# Nanobody variants against a Chloroflexota heme-binding protein

The target was a heme-binding protein from Chloroflexota.

Target sequence: MYNKPMLSLEQAQSAIAAMIVDYNRDPERKKVDMAVVDDAGNLLAYARMDRCLRPTFAIRKAYTSAVRGVDTLAFSEQLASQNRSIESFGDPQLIAIPGGVVVLQSGSVVGAIGVGGLPSGIDDESIAKAGLEALNL

Starting nanobody, numbered sequentially along the chain: EVQLVESGGGVVQPGGSLRLSCAASGFYFQFYSMSWVRQAPGKGPEWVSWIYYIGGDTFYADSVKGRFTISRDNSKNTLYLQMNSLRPEDTALYYCATDSARPGGFDSSSQGTLVTVSS

Backbone model:
């Protein structure tokens, strides 16, 4: 028997609340969605700004970070450096677009956060990192 | 260093066509939505067109809709504007810009490329 650290629903909701605060610091931002997943990539919490109508991929970004154990920007850099296609992983849910950040505790993946919808994936990642900081791990 | 370099401008008669290019370097071009903006002599900047970085969704100002086509080639880090059925009121300095609101972001300023539409 072993103990496995896991994100709670309350932690996931706190991360979303912090991301909403960070998002609202610029009222002219385009609409986003936000997702928090566990270490297996299963959804724990999700929020979408009213009228966020385009495909934004927050869930897939979070999923990718959880199952790959890295931020989605780092995953995209890894693929480029290895000259490797994302299709070679055989998982159609993976996405190599910034906006997913891995949640670590003592070096172990405990979950991930994803944000989508802004005109730049780098700006999505900034919001996701605000959620990560709120977890205070 | 972040750079955006426009080219393809020139003098053309009404009804003519031009294709503008914007060569980008020094940043993750594939992860930024991009705009074309123009500034006519003596006027403020006017947004022309925008392309989303995921999936290629595009938007156009009403004044150019149906005549201009924005596109991008991420393998070449290049943004394009195909301008057809040009009119004298399209005369302007055209430049590309990133659509990032990131605090402390990179400088995306450029010189632009001049398009003159006259007989």
């Amino acid at each position: 028997m072993y103990n496995k650290p896991m994100l709670s629903l309350e932690q996931a909701q706190s991360a979303i609340a912090a991301m909403i605060v960070d998002y609202n610091r610029d009222p002219e931002r385009k609409k986003v969605d936000m997702a928090v997943v566990d270490d297996a990539g299963n959804l724990l919490a999700y929020a979408r700004m009213d009228r966020c109508l385009r495909p934004t991929f927050a869930i897939r970004k979070a999923y990718t970070s959880a199952v790959r154990g890295v931020d989605t920007l780092a995953f995209s850099e890894q693929l480029a450096s290895q000259n490797r296609s994302i299709e070679s992983f055989g998982d159609p849910q993976l996405i190599a677009i910034p906006g997913g950040v891995v949640v670590l505790q003592s070096g172990s993946v405990v979950g991930a956060i994803g944000v989508g919808g802004l005109p730049s994936g780098i700006d999505d990642e900034s919001i996701a990192k605000a959620g990560l900081e709120a977890l205070n791990l | 260093e972040v750079q955006l370099v426009e080219s393809g401008g020139g003098v053309v008669q009404p009804g003519g066509s031009l294709r503008l290019s914007c060569a980008a370097s020094g940043f993750y071009f594939q992860f930024y939505s991009m705009s074309w903006v123009r500034q006519a002599p003596g006027k403020g900047p006017e947004w022309v067109s925008w392309i989303y970085y995921i999936g290629g969704d595009t938007f156009y100002a009403d004044s150019v809709k149906g005549r201009f086509t924005i596109s991008r080639d991420n393998s070449k880090n290049t943004l394009y504007l195909q301008m057809n059925s040009l009119r004298p009121e399209d005369t302007a300095l055209y430049y590309c810009a990133t659509d990032s609101a990131r605090p402390g972001g990179f400088d995306s300023s450029s010189q632009g490329t001049l398009v003159t539409v006259s007989s």

All structures and effects described here were computed predictions, judged at the binding interface rather than measured.

## The tyrosines of CDR1 and CDR2

The first design changed the binder by putting asparagine in place of Tyr52 and histidine in place of Tyr53. Tyr52 had rested against target Arg54, while Tyr53 had covered target Ile97 and Pro119 through Gly121, hydrogen-bonding to the Gly121 backbone. What followed was a predicted impairment of binding. The variant could not be placed reliably on the target, and the two mutations could not be judged separately. The starting nanobody remained the parent sequence, the best so far and the basis for the next design.

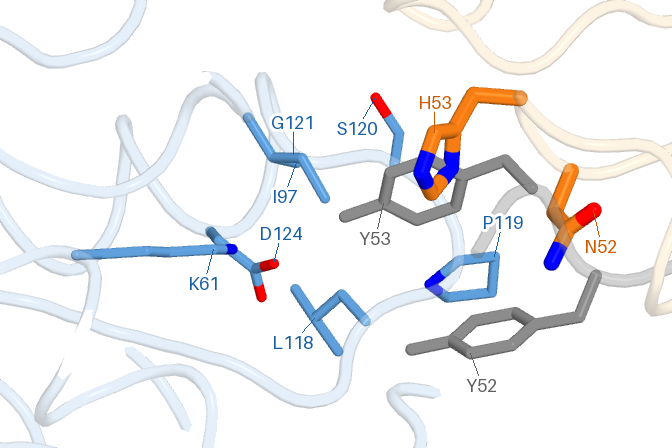
Asparagine in place of Tyr52 and histidine in place of Tyr53, with old side chains gray, new ones orange and target residues, including Ile97 and Pro119, blue. Here and below, any dashes link polar atoms that lie close in one sampled model; the text follows the consensus of the predictions, so the two can differ.

Valine in place of Tyr28 was evaluated next, where the tyrosine had touched target Leu73 and hydrogen-bonded to target Glu77. The computed verdict was unfavorable. No dependable binding geometry emerged, but valine has no hydroxyl for that bond and may have been too short to reach the leucine.

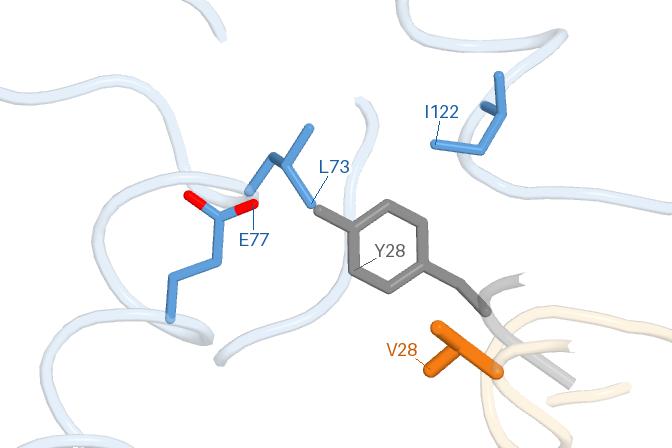
Valine in place of Tyr28, beside target Leu73, Glu77 and Ile122.

Arginine in place of Tyr53 exchanged the ring lying on target Ile97 and Pro119 for a flexible, charged chain. Predicted binding moved downward. The variant's position was uncertain, though this largely nonpolar patch probably suited a flat ring better.

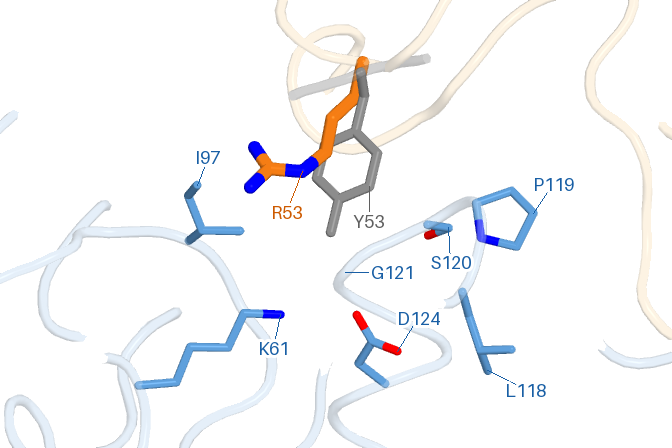
Arginine in place of Tyr53, overlaid on the parent pose near target Ile97, Pro119 and Gly121.

Aspartate in place of Tyr52 put an acid where the ring had met target Arg54. Binding was expected to be weaker. Although the opposite charges could in principle pair, the complex was too uncertain to show this, and in this parent sequence the lost packing may have mattered more.

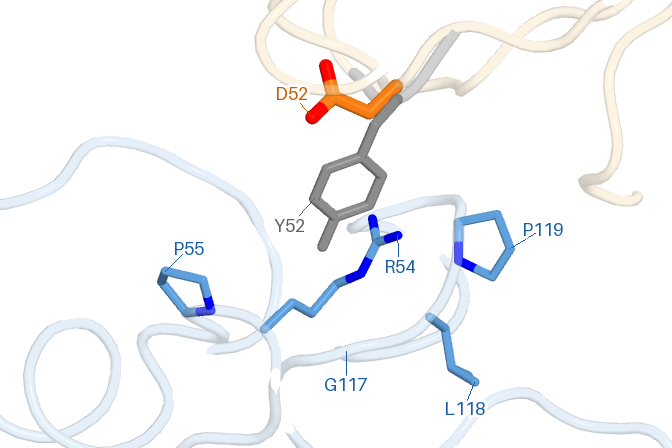
Aspartate in place of Tyr52, overlaid on the parent pose near target Arg54 and Pro55.

Asparagine in place of Tyr52, now alone, offered target Arg54 a small neutral amide instead of the ring. This design was predicted to fall behind the parent sequence. It yielded no trustworthy contacts, but showed that one of the first design's mutations was unfavorable by itself, perhaps through lost contact area.

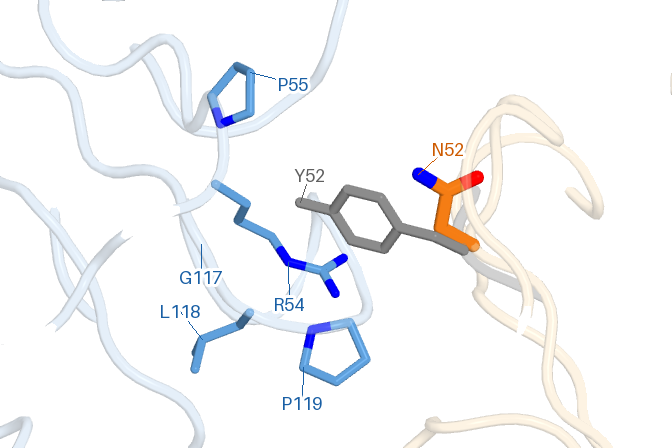
Asparagine in place of Tyr52, superimposed on the parent pose beside target Arg54 and Pro119.

## The target segment from Pro119 to Ile122

Phenylalanine in place of Arg102 altered a binder residue that had leaned on target Ile122. Introducing it decreased predicted affinity. An aromatic ring might seem a natural partner for isoleucine, and without a reliable model of the complex, the contacts could not explain the loss.

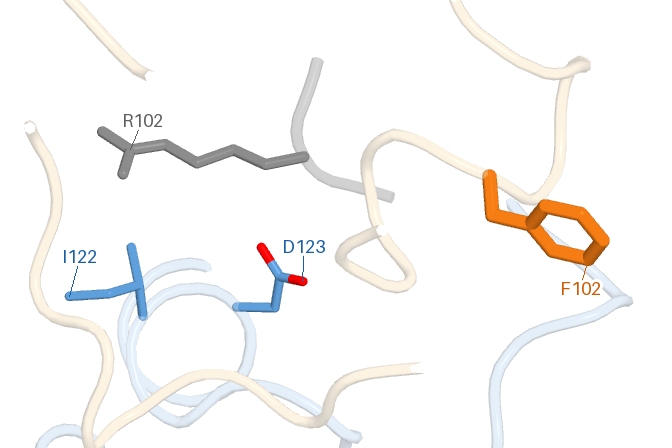
Phenylalanine in place of Arg102, overlaid on the parent pose near target Ile122 and Asp123.

The binder was next given arginine in place of Tyr32 and glycine in place of Ser33. Tyr32 had contacted target Ser120 and Ile122, and Ser33 had hydrogen-bonded to the backbone of target Pro119 through both its backbone and its side chain. The modelled consequence was impaired binding. No clear docking arrangement appeared. Losing the ring, losing the hydroxyl or loosening the backbone with glycine could each have contributed.

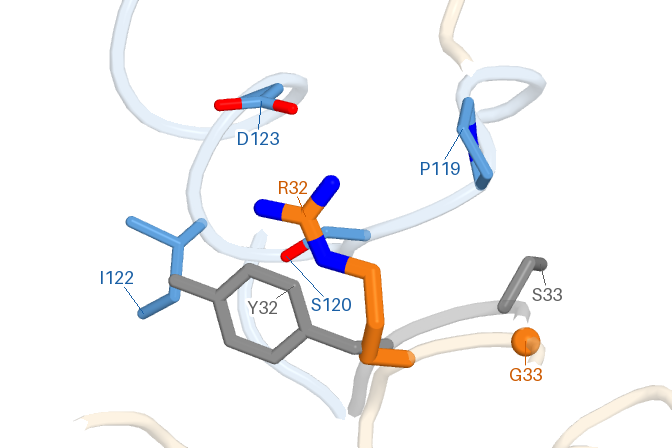
Arginine in place of Tyr32 and glycine in place of Ser33, near target Pro119, Ser120 and Ile122.

Aspartate in place of Tyr53 was assessed at the site formed by target Ile97 and Pro119 through Gly121. The prediction was unfavorable. The new contacts were unresolved, but a short carboxylate would probably cover little of this surface and be costly to withdraw from water.

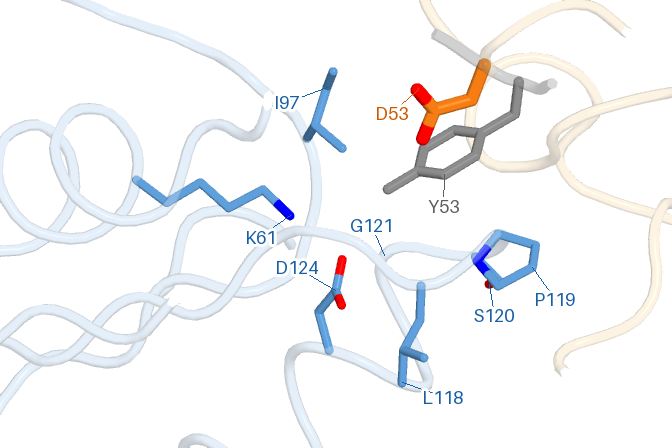
Aspartate in place of Tyr53, with target Lys61, Ile97, Pro119 and Asp124.

Glutamine in place of Tyr53 came with isoleucine in place of Arg102, changing the binder's contacts around target Pro119 and Ile122, respectively. The predicted direction for binding was downward. No convincing placement was found, and neither mutation was isolated. Still, every design lacking Tyr53 had lost ground, suggesting that its combination of ring and hydroxyl mattered.

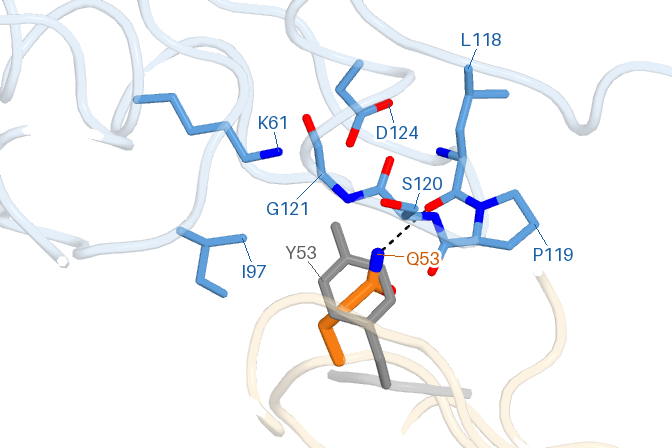
Glutamine in place of Tyr53, near target Ile97, Pro119 and Gly121.

## The base of CDR3 and the tip of CDR2

Valine in place of Asp99 exchanged an acid lying against target Pro119 for a nonpolar side chain of similar size. Binding was expected to be far tighter, and this design became the parent sequence. Val99 kept the proline contact. Elsewhere, binder Tyr28 reached target Ile122, while binder Ala101 touched target Arg29 and formed a backbone-to-backbone hydrogen bond with target Lys30. Valine probably matched the proline's hydrocarbon ring without the cost of burying a charge, helping CDR3 settle against the target.

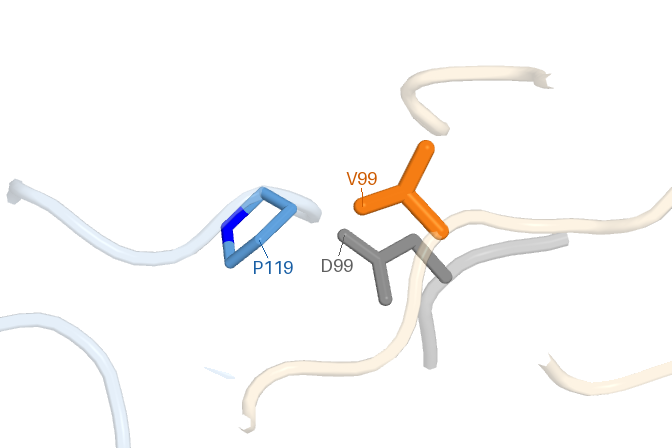
Valine in place of Asp99, beside target Pro119.

On this new parent sequence, leucine in place of Ser100 enlarged a residue that had only grazed target Pro119. The design was predicted to come out far behind. Its bound arrangement was uncertain, and so slight an original contact did not explain the loss. Leucine may have crowded the loop or changed its shape.

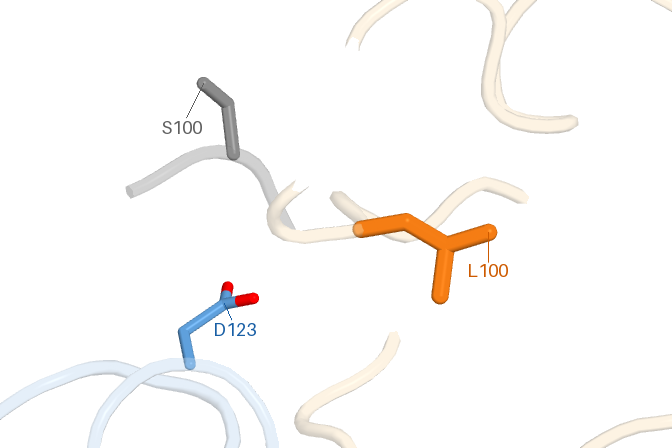
Leucine in place of Ser100, overlaid on the parent pose near target Asp123.

Methionine in place of Val99 lengthened the nonpolar side chain touching target Pro119. This mutation lowered the computed affinity. Methionine still met the proline, but the backbone of binder Phe31 lost its hydrogen bond to target Ser120. The longer chain may have nudged the neighboring loop out of position.

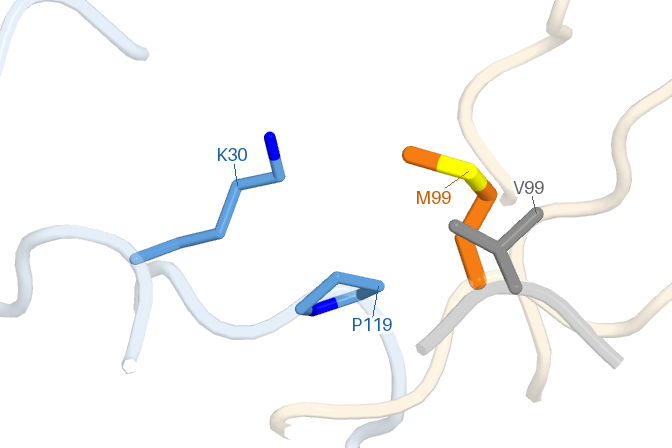
Methionine in place of Val99, with target Lys30 and Pro119.

Another design combined tyrosine in place of Ile54 with alanine in place of Asp57. The isoleucine had nestled against target Phe57 and Ile97, and the aspartate had formed a salt bridge with target Arg54. A large impairment of predicted binding followed. The variant had no well-defined position on the target. Crowding of the hydrophobic patch, loss of the charge pair or both could have been responsible.

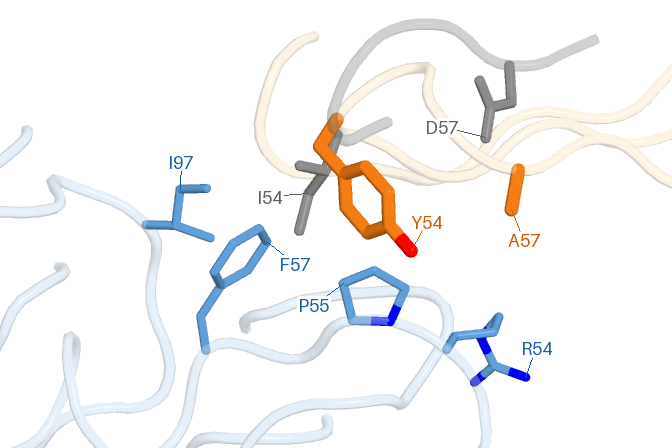
Tyrosine in place of Ile54 and alanine in place of Asp57, near target Arg54, Phe57 and Ile97.

## CDR3 and the target's charged residues

Threonine in place of Gly55 was evaluated together with arginine in place of Pro103. Gly55 had made no consistent target contact, and Pro103 had only brushed target Glu28, Arg29 and Lys30. The computed verdict was favorable, and both mutations joined Val99 in the parent sequence.

Binder Arg103 hydrogen-bonded to the backbone of target Pro27 and, through its own backbone, to that of target Glu28. The backbone of binder Ser100 gained a bond to target Lys30, while binder Ala101 and Arg102 met target Leu118 and Asp26, respectively, although Ala101 left target Arg29. Since Thr55 still had no steady partner, the arginine seemed the likelier contributor, but it was never tried alone.

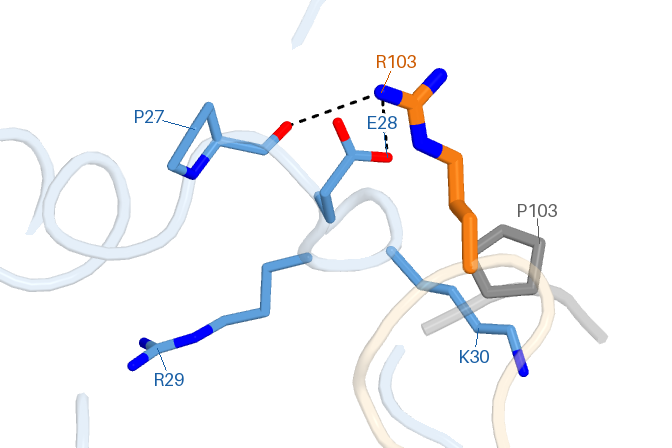
Arginine in place of Pro103, alongside target Pro27, Glu28, Arg29 and Lys30.

Glutamine in place of Tyr28 was paired with lysine in place of Arg102. Tyr28 had lain against target Leu73, Glu77 and Ile122, hydrogen-bonding to the glutamate. Arg102 had by now formed a salt bridge with target Asp26 and touched target Glu28. Predicted binding moved sharply downward. No reliable complex was obtained. Keeping a hydrogen-bond donor and a positive charge was apparently insufficient, perhaps because the shape of the ring or the guanidinium group mattered.

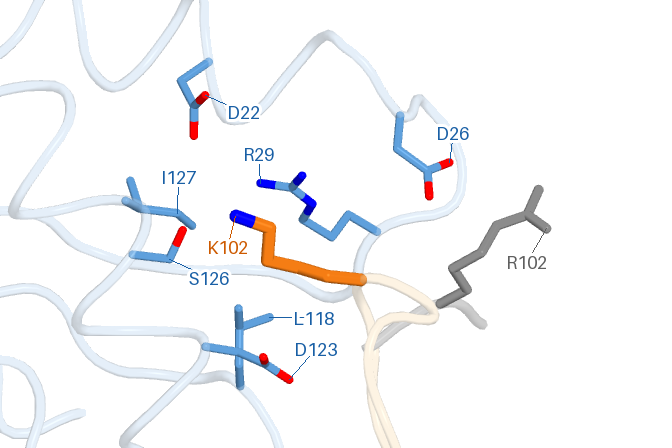
Lysine in place of Arg102, overlaid on the parent pose near target Asp26, Arg29 and Asp123.

Aspartate in place of Val99 restored the starting residue at the contact with target Pro119. Binding was expected to be much weaker. Aspartate still touched the proline, but binder Ser100 and Ala101 lost their backbone hydrogen bonds to target Lys30, and Ala101 parted from target Leu118. This supported the inference that position 99 influenced how the following residues sat on the target.

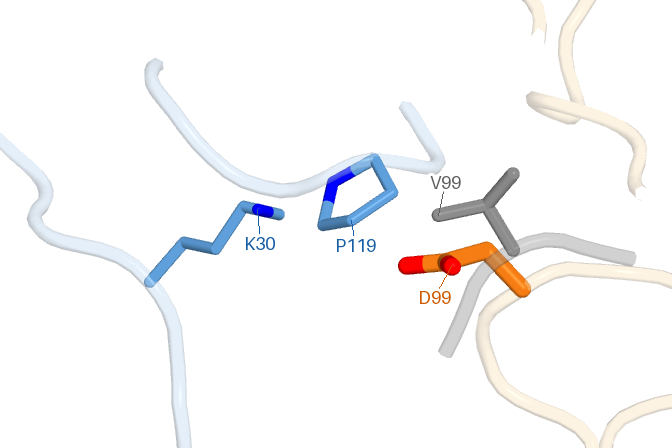
Aspartate in place of Val99, with target Lys30 and Pro119.

Aspartate in place of Tyr52 was then combined with asparagine in place of Ala101. In this parent sequence Tyr52 had no persistent target contact, while Ala101 touched target Leu118 and shared a backbone hydrogen bond with target Lys30. The design was predicted to come out ahead, and both mutations were carried forward.

Binder Asp52 formed a salt bridge with target Arg54. Binder Asn101 kept the alanine's contacts, touched target Arg29 and hydrogen-bonded to target Asp123. The same aspartate had been unfavorable in the starting nanobody. It may have cost less once the tyrosine no longer engaged Arg54, or the asparagine may have outweighed a continuing penalty.

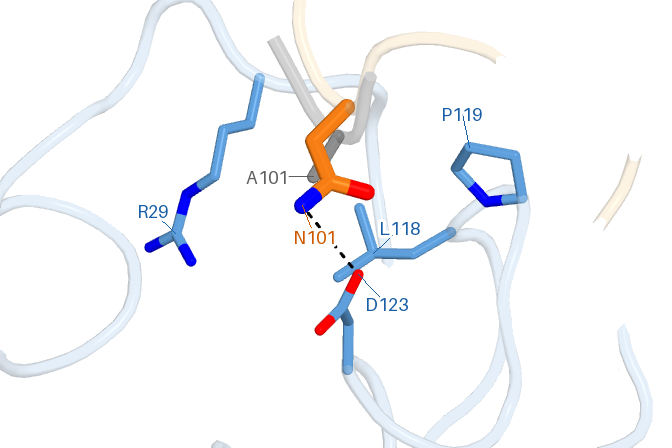
Asparagine in place of Ala101, among target Arg29, Leu118, Pro119 and Asp123.

Arginine in place of Asn101 put a positive charge where the asparagine had touched target Arg29 and Leu118 and bonded to target Lys30 and Asp123. Introducing it reduced the modelled affinity. Arginine made a salt bridge with Asp123 and kept the Arg29 and Lys30 contacts, but it left Leu118, and binder Ser100 lost its backbone bond to Lys30. The new charge pair apparently did not repay those losses.

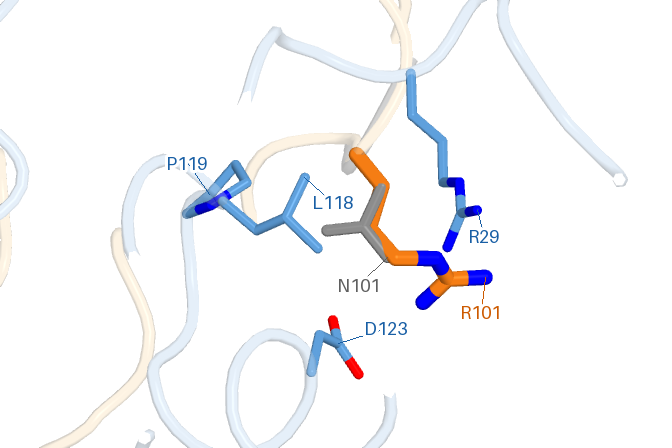
Arginine in place of Asn101, among target Arg29, Leu118, Pro119 and Asp123.

## The interface as a whole

The best design carried Asp52, Thr55, Val99, Asn101 and Arg103. Its predicted binding was far better than that of the starting nanobody, and its interface was modelled with confidence.

Best sequence: EVQLVESGGGVVQPGGSLRLSCAASGFYFQFYSMSWVRQAPGKGPEWVSWIDYITGDTFYADSVKGRFTISRDNSKNTLYLQMNSLRPEDTALYYCATVSNRRGGFDSSSQGTLVTVSS

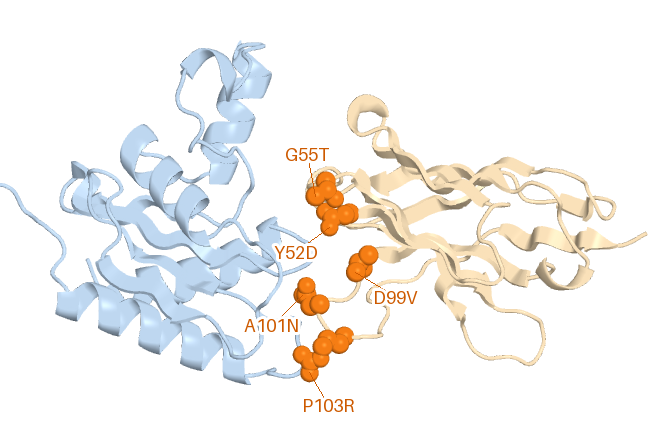
The whole final complex, with the target pale blue, the binder pale orange and the side chains that differ from the start as orange spheres.

The predictions favored a binder that surrounded target Pro119 through Ile122 with aromatic and compact nonpolar side chains. Binder Tyr53 covered target Ile97 and Pro119 and bonded to the Gly121 backbone, while binder Tyr28 linked target Leu73, Glu77 and Ile122. Valine at position 99 gave the clearest individual gain. Binder Phe31, Tyr32 and Ser33 gripped the same segment through packing and backbone hydrogen bonds, and binder Ile54 met target Phe57 and Ile97, though none of these was varied alone.

Around that core, the predictions favored polar residues matched to nearby target groups: binder Asn101 with target Asp123, binder Arg102 with target Asp26, and binder Arg103 with the target backbone, finally at Arg29, despite the like charge of target Lys31 close by. Binder Asp52 paired with target Arg54, but was favored only alongside Asn101 in a later parent sequence.

They disfavored replacing the binder's Tyr28, Tyr53 or Arg102, placing an acid or a longer chain at position 99, enlarging Ser100 to leucine, and gaining a salt bridge at position 101 at the expense of packing and backbone hydrogen bonding.